Nanobody design against an actinomycete RelE/ParE family toxin

The target was a RelE/ParE family toxin from a type II toxin-antitoxin system of Actinomycetes. Its binding site combined aromatic and aliphatic side chains on β-strands, a strongly acidic loop and a short helical stretch.

Target sequence: MSDSLWPVRLSPKALAVLDVLPEHAREMLRDVMDIAGRDPWSFPPFDSRDPDGEDVRAAAVGHLTAVYWINRPAGRLYVIDVIWLG

Starting nanobody sequence: QVQLQESGGGLVQPGGSLRLSCAASGFTLSNSEMSWVRQAPGEGREWVSTIIGKYDSMYYADSVKGRFTIARDNVKNTLYLLMDSLKSDDTAVYYCARGPLSRRGPTYWGQGTQVTVSS

Predicted structure:
């Protein structure tokens, strides 16, 4: 079991993608979000040119990318989107 | 110069509704991370809602979900908070903010608008 410090919540868009992911991709998503939950800023910004984008991160493994938003006041990560390139 | 000006606060009965506005200048609101944060007397600031404009994503604190709606008018460069079913616990000064709410980036704040929910 992960001892994550930051709980993770999926957006409706991300939940829709999760519903159609193959099992190994779902495991990849779980794995990267466990890492992000322990150290939210360890993955790089999704768009490094966005002046407001410091808290929007891209966790990539293989063909899966999870785009998440770090909400420090709430102490929670929100997965905005999951990109699966099959 | 980035400037944020809140308006629309006031005194309202429990169960009532208000619309707060945040007029923005010096930047394009549609591509910005914009938040509402409130502060009751003698308490710390409490996050209320955020729109991440670039991704068209809206988020709400559990205490306001289903009652408040964050919205924007990109033509007027104005952010809104539509508040329904107001409770006494919603009494606070409401601030509009641009930028990350983390300690790692610059955050710009308005001067606030008072909302009082009282019978």
């Amino acid at each position: 079991m992960s001892d994550s410090l930051w709980p993770v919540r999926l957006s409706p868009k991300a939940l829709a993608v999760l519903d159609v992911l193959p099992e190994h991709a779902r495991e990849m998503l779980r794995d990267v979000m466990d890492i992000a939950g322990r150290d939210p800023w360890s993955f790089p910004p999704f768009d490094s040119r966005d002046p407001d984008g410091e808290d929007v991160r891209a966790a990539a493994v293989g063909h899966l990318t999870a785009v998440y938003w770090i909400n420090r006041p709430a102490g929670r990560l929100y997965v905005i989107d999951v990109i699966w390139l099959g | 110069q980035v400037q944020l000006q809140e308006s629309g606060g006031g005194l309202v009965q429990p169960g009532g509704s208000l619309r707060l506005s945040c007029a923005a200048s010096g930047f394009t609101l549609s591509n910005s991370e914009m938040s509402w944060v409130r502060q009751a007397p003698g308490e710390g600031r409490e996050w209320v809602s955020t729109i991440i404009g670039k991704y068209d994503s809206m988020y709400y604190a559990d205490s306001v979900k289903g009652r408040f709606t964050i919205a924007r008018d990109n033509v007027k460069n104005t952010l809104y908070l539509l508040m329904d079913s107001l409770k006494s616990d919603d009494t606070a000064v409401y601030y509009c903010a641009r930028g990350p709410l983390s300690r790692r980036g610059p955050t710009y704040w308005g001067q606030g608008t008072q909302v009082t929910v009282s019978s």

All structures and binding outcomes described here came from computation, not experiment. Residues are numbered sequentially along each chain, without an antibody numbering scheme.

In the starting model, binder W47, T50, I52 and Y59 gathered around target W69, while binder K54 and R98 formed salt bridges to the acidic loop. Each design was compared with the parent sequence, meaning the best one up to that point.

The first design was Y55H/L101H/R104L. Binder Y55, in CDR2, had rested against target F46, V56 and I80, while in CDR3, L101 had touched target P73 and R104 had lain against target W41 and E54. Predicted binding was greatly reduced, and the nanobody could not be placed reliably. A smaller, more polar histidine may have suited the hydrophobic patch poorly, but the three swaps could not be judged separately.

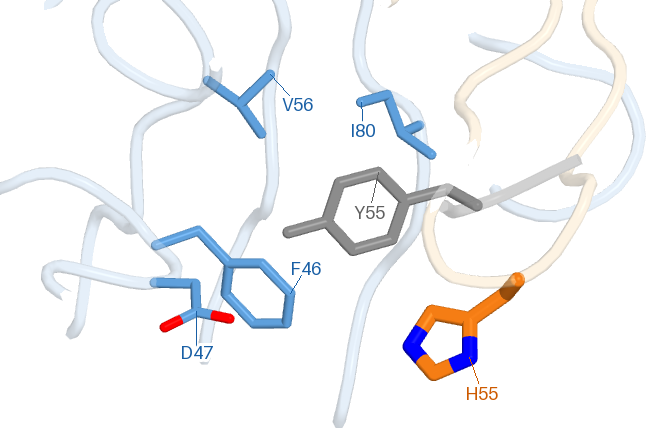
Y55H near target F46, D47, V56 and I80, with the old side chain in gray, the new one in orange and target residues in blue. The close-ups each come from a single predicted structure, whose polar contacts are dashed; the discussion ignores those that don't recur across predictions.

S102R replaced a CDR3 serine that had hydrogen-bonded to target D55 and leaned on target R72. This design ranked worse. The arginine formed a salt bridge with target E54 but brought its positive charge against target R72, and binder R104 lost its contacts with target W41 and E54. Repulsion and the disturbed neighbor probably outweighed the new ion pair.

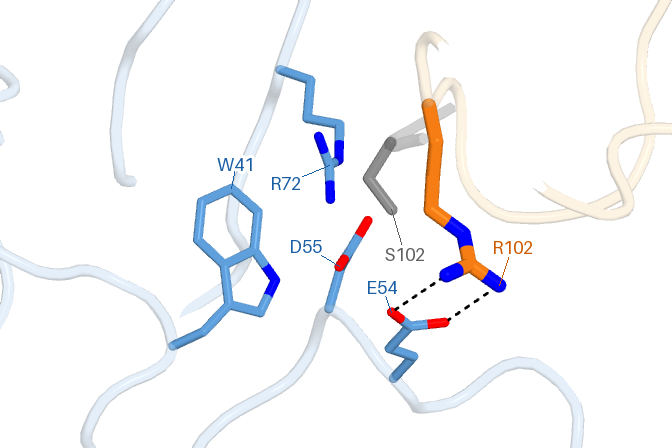
S102R with target W41, E54, D55 and R72.

In CDR1, E33Q changed a glutamate that had hydrogen-bonded to target W69 and, through its backbone, to target D52, while sitting near target D55. Predicted binding was improved, and this became the parent sequence. Glutamine kept the backbone bond, although the bond to W69 disappeared, binder K54 lost its salt bridge to target D50 and binder S102 loosened from target D55 and R72. Removing a negative charge beside the acidic loop was the likely benefit.

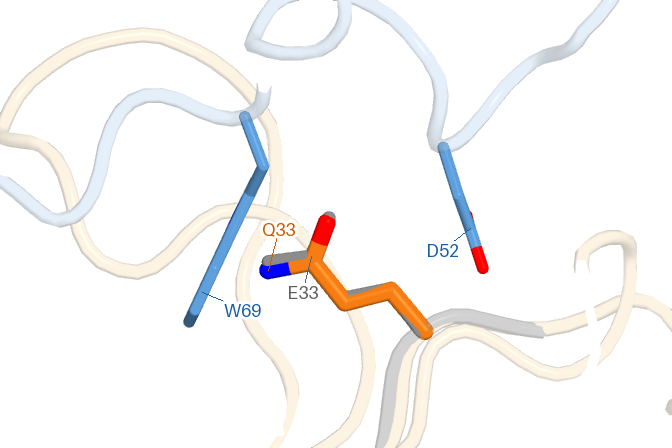
E33Q with target D52 and W69.

Next came N31Y/Y55V/L101S, with a swap in each CDR. Binder N31 had only grazed target D50, Y55 had covered target F46, V56 and I80, and L101 had met target P73. The design was a much poorer predicted binder, with no dependable bound arrangement. Shortening two packing side chains plausibly cost hydrophobic contact, though the added bulk at position 31 may also have mattered.

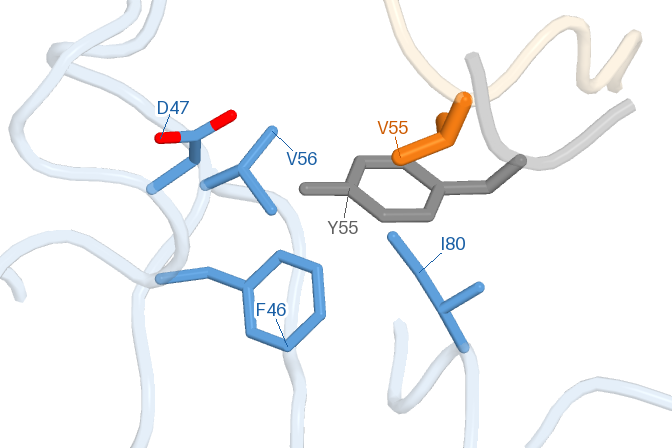
Y55V with target F46, D47, V56 and I80.

Q33S shortened the new CDR1 glutamine, whose backbone had bonded to target D52. The swap was predicted to be strongly deleterious, and the complex was too uncertain for contacts to be read. Since serine offers the same backbone groups, the result suggested that the length of the glutamine side chain mattered as well as its neutrality.

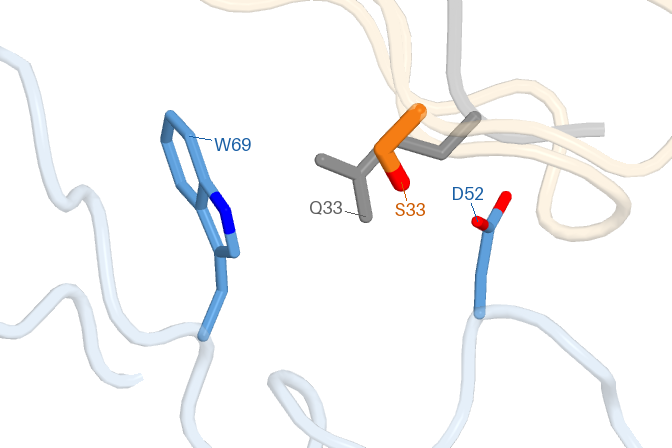
Q33S with target D52 and W69.

R98N/G99H/S102K altered three CDR3 positions. Binder R98 had formed a salt bridge with target D52, G99 had brushed that same aspartate, and S102 had lightly touched target D55 and R72. The design ranked far worse, and no trustworthy pose emerged. Losing the salt bridge, crowding the loop with histidine and placing lysine near target R72 were all possible causes.

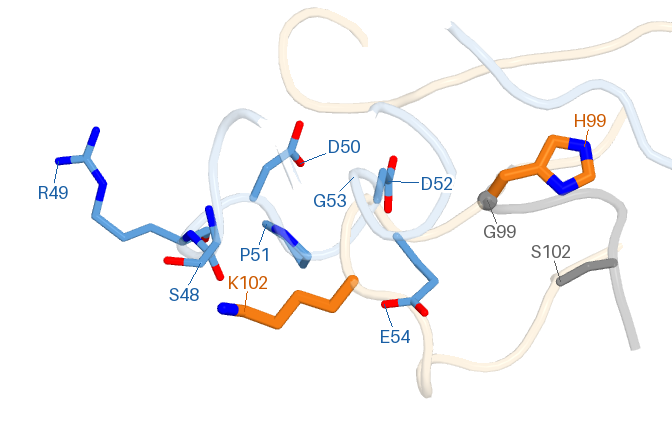
S102K and G99H, with the variant laid onto the earlier design's pose, beside target S48, R49, D50, P51, D52, G53 and E54.

S102N put a small amide in place of the CDR3 serine that lay in faint contact with target D55 and R72. Predicted binding was essentially unchanged, and the parent sequence was kept. Asparagine hydrogen-bonded to D55 and rested against R72, but these contacts may only have repaid the cost of removing water from the amide.

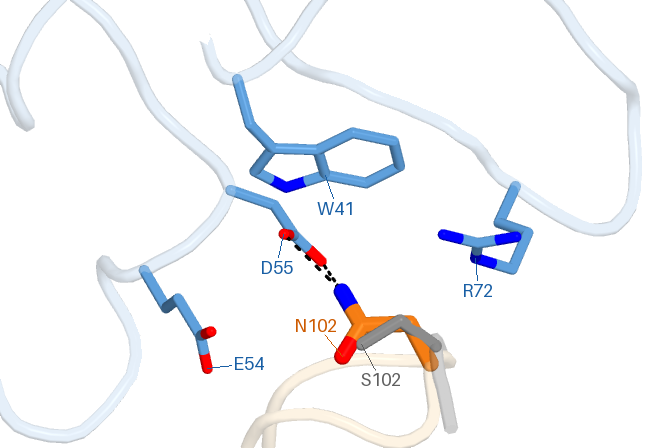
S102N with target W41, E54, D55 and R72.

S102T added a methyl group to the same serine beside target D55 and R72. Predicted affinity was lower. Threonine lay against R72 without bonding to D55. Its branch close to the backbone may have fitted the loop less well than serine or asparagine did, although the contacts alone did not establish this.

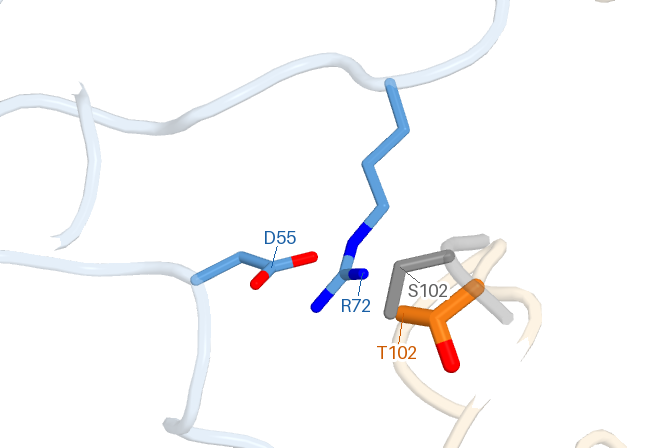
S102T with target D55 and R72.

G99A gave a side chain to the CDR3 glycine that had skimmed target D52. The design ranked better and was carried forward. Alanine itself scarcely reached target D55, but packing changed elsewhere, as binder W47 gained target Y78, Y59 gained target I80 and P100 gained target R72. Meanwhile binder Y55 left target I80, L101 left target P73 and the backbone of Q33 released target D52. The benefit was probably indirect, arising from how the loop and its neighbors settled.

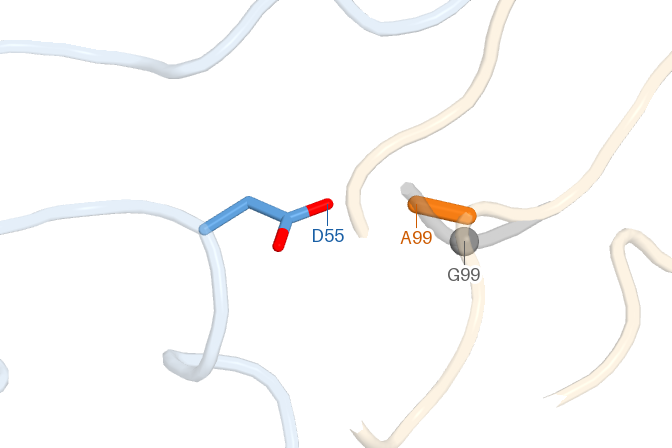
G99A beside target D55, with the old binder laid onto the new pose.

S32G removed the side chain of a CDR1 serine that had made only marginal contact with target D52. Predicted affinity was much lower. Glycine kept that marginal contact, but binder L101, which in the parent sequence now rested on D52, lost its hold there. So small a change hardly explained the drop, and added flexibility in CDR1 may have contributed.

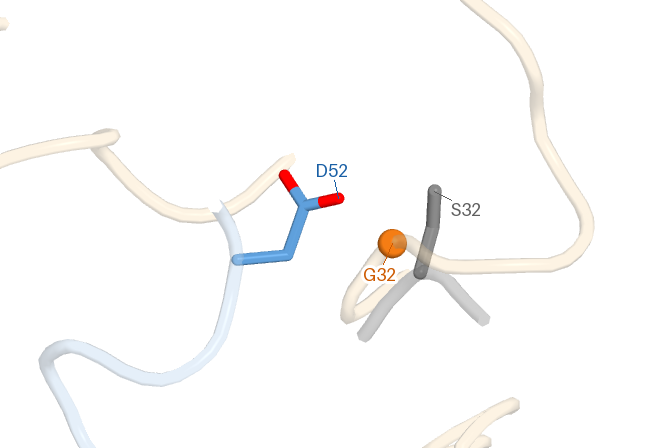
S32G with target D52.

The next design was I52W/P100Y/R103N. In CDR2, I52 had sat against target W69, and in CDR3, P100 had touched target R72. Binder R103 had formed a salt bridge with target D39, lain on target W41 and made backbone hydrogen bonds to target E54 and R72. Predicted binding was sharply reduced, leaving no reliable model of the complex. The two large rings may not have fitted, and asparagine could not supply the reach or charge of arginine.

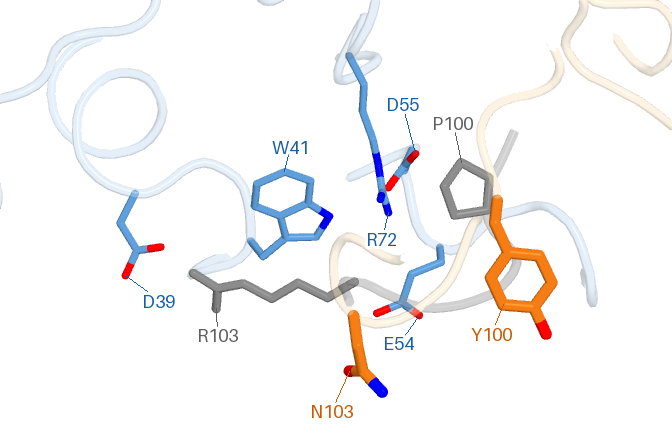
R103N and P100Y with target D39, W41, E54, D55 and R72.

N31V/R98W/L101F changed three binder residues around target D52, which N31 had grazed, R98 had paired with by charge and L101 had pressed against. This was a far poorer predicted binder, and its position on the target was unresolved. Surrounding a carboxylate with nonpolar groups while removing its positive partner was a likely problem, though no individual swap could be blamed.

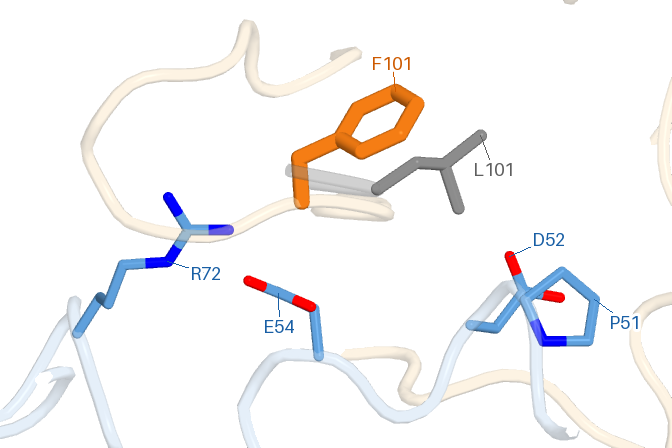
L101F with target P51, D52, E54 and R72.

In S32T/Q33S/P106T, the old CDR1 serine had lightly touched target D52, and the glutamine had hydrogen-bonded to target W69 and the backbone of D52. The CDR3 proline had made no lasting contact. The combination ranked far worse. Binder S33 bonded to D52 through both backbone and side chain, T32 remained marginal and T106 stayed clear, while R98 lost its salt bridge to D52. The serine's bonds apparently could not make up for what was lost, in keeping with the result for Q33S alone.

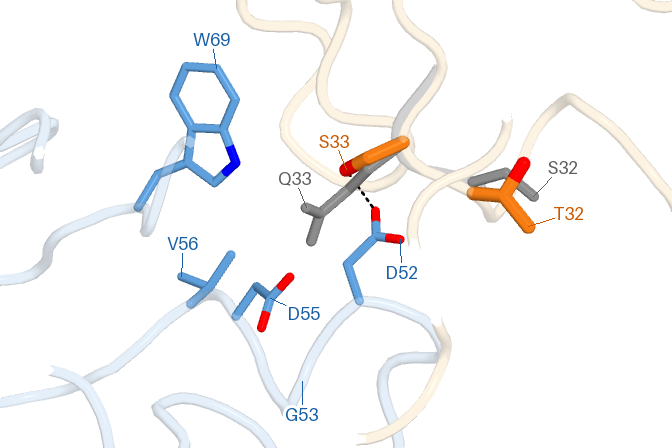
Q33S and S32T with target D52, G53, D55, V56 and W69.

R103V replaced only the CDR3 arginine that had paired with target D39, lain along target W41 and bonded through its backbone to target E54 and R72. The swap was predicted to be highly deleterious. Valine retained the W41 contact and the bond to R72, but lost the salt bridge and the bond to E54. In this parent sequence, the long, positive side chain seemed to help anchor CDR3.

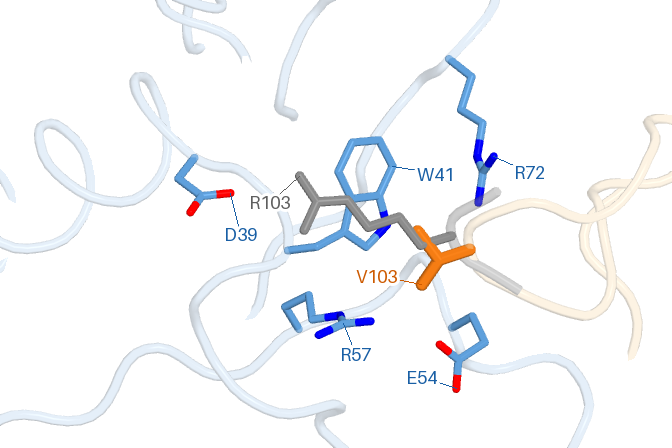
R103V with target D39, W41, E54, R57 and R72.

S32A/I52L/A99G combined two conservative swaps with a return to glycine in CDR3. Binder S32 had been at the edge of target D52, I52 against target W69 and A99 just within reach of target D55. Predicted affinity was higher, making this the new parent sequence. The pose shifted, with binder L52 spanning target W69 and I80, while A32 and G99 only brushed target D52. Binder Q33 regained its backbone bond to D52 and also packed against it, and Y55 recovered target I80. The contacts that binder W47, Y59 and P100 had gained with G99A were lost. Leucine's shape may have suited the hydrophobic surface better, but the gain belonged to the three swaps together.

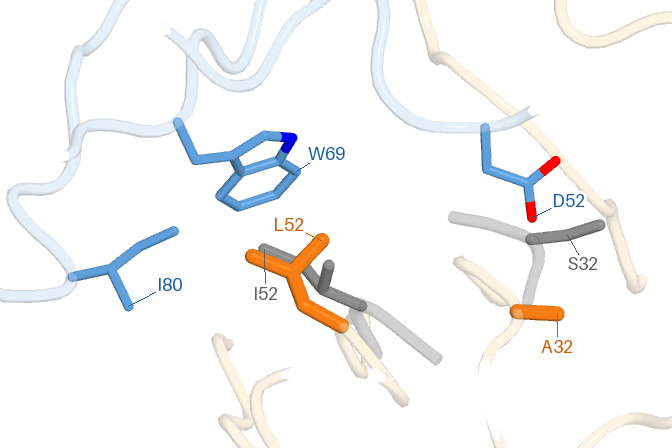
I52L and S32A with target D52, W69 and I80.

Y59F took the hydroxyl from a CDR2 tyrosine that had rested on target W69 and Y78. It was predicted to be neutral and was not adopted. Phenylalanine kept both contacts and also reached target I80, and binder R104 no longer sat close to target R57. The ring, rather than the hydroxyl, appeared to do the work here.

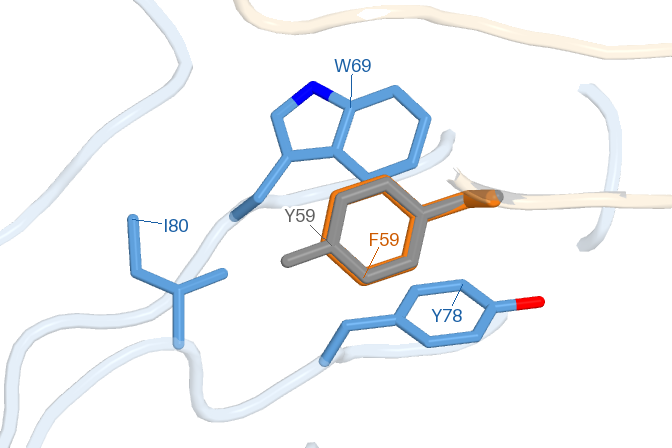
Y59F with target W69, Y78 and I80.

P100E introduced a negative charge where the CDR3 proline had lightly touched target D52, E54 and D55. Predicted binding was reduced. Glutamate formed a salt bridge with target R72, but it also lay against E54 and close to the charge of D55. The acidic surroundings probably outweighed that pairing, and losing proline's rigidity may have added to the cost.

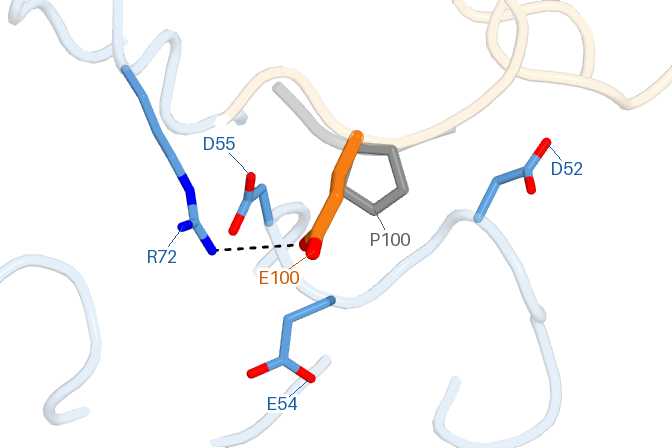
P100E with target D52, E54, D55 and R72.

Y55V/R98S/L101E changed the binder tyrosine on target F46, V56 and I80, the arginine paired with target D52 and the leucine on target P73. The design ranked far worse and could not be positioned with confidence. A smaller hydrophobic surface and a more negative CDR3 facing the acidic loop were both plausible reasons.

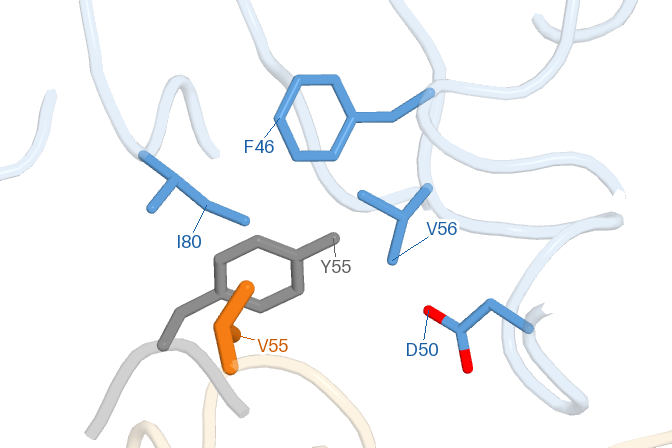
Y55V with target F46, D50, V56 and I80.

A32N/L101M/R104W altered CDR1 and CDR3. Binder A32 had grazed target D52, L101 had rested on target P73, and R104 had formed a salt bridge with target E54 while lying near target R57. Predicted affinity was much lower. Asparagine stayed marginal, methionine left P73 for glancing contacts with target P51, D52 and E54, and tryptophan found no steady partner. Binder Q33 also lost its grip on target D52. These losses probably exceeded the value of a regained salt bridge between binder K54 and target D50.

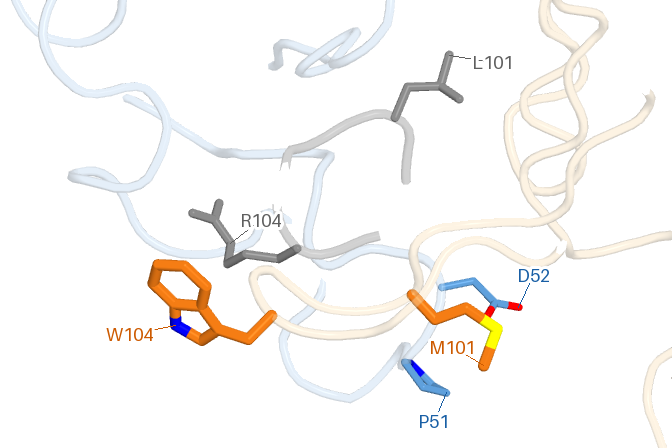
L101M and R104W beside target P51 and D52, with the old binder laid onto the new pose.

The best design overall carried S32A/E33Q/I52L, with position 99 back at its original glycine. It ranked far better than the starting nanobody, and its interface was predicted with confidence.

Final nanobody sequence: QVQLQESGGGLVQPGGSLRLSCAASGFTLSNAQMSWVRQAPGEGREWVSTILGKYDSMYYADSVKGRFTIARDNVKNTLYLLMDSLKSDDTAVYYCARGPLSRRGPTYWGQGTQVTVSS

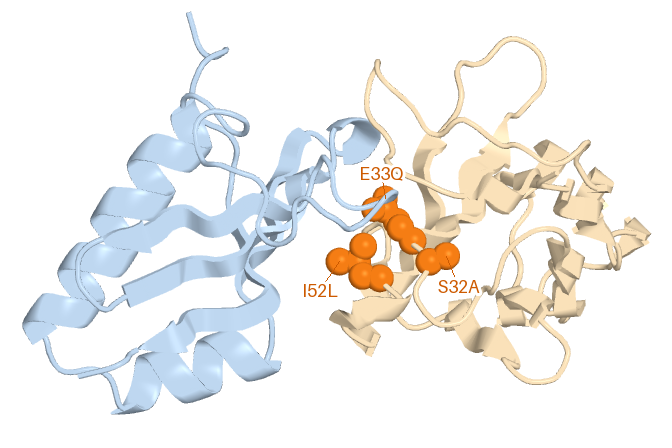
The whole final complex, with the target in pale blue, the binder in pale orange and the side chains changed by S32A/E33Q/I52L as orange spheres.

On the target's strands, the predictions favored a closely fitted hydrophobic surface. Binder W47, T50, L52 and Y59 surrounded target W69, while binder Y55 covered target F46, V56 and I80. Leucine at binder position 52 was supported only in combination, and either tyrosine or phenylalanine served at 59. Every design that replaced Y55 or L101, the binder's contact with target P73, ranked far worse, though always with other swaps present. Binder W47 and T50 were never varied, nor were K54 and D62, which paired with target D47 and R9 respectively.

Along the acidic loop, the predictions favored neutral glutamine at binder position 33 over glutamate or serine. They also favored keeping binder R98 against target D52 and R104 against target E54, on the evidence of combined swaps. Arginine at 103 was strongly preferred to valine, although its salt bridge was absent from the final model. Small residues suited the remaining binder positions: alanine or serine at 32, glycine or alanine at 99, and serine or asparagine at 102. The changes to avoid, by these predictions, were glutamate at 33 or 100, glycine at 32, and threonine or arginine at 102. At both 100 and 102, a new salt bridge came with poorer predicted binding when the same side chain also sat beside a like charge on the target.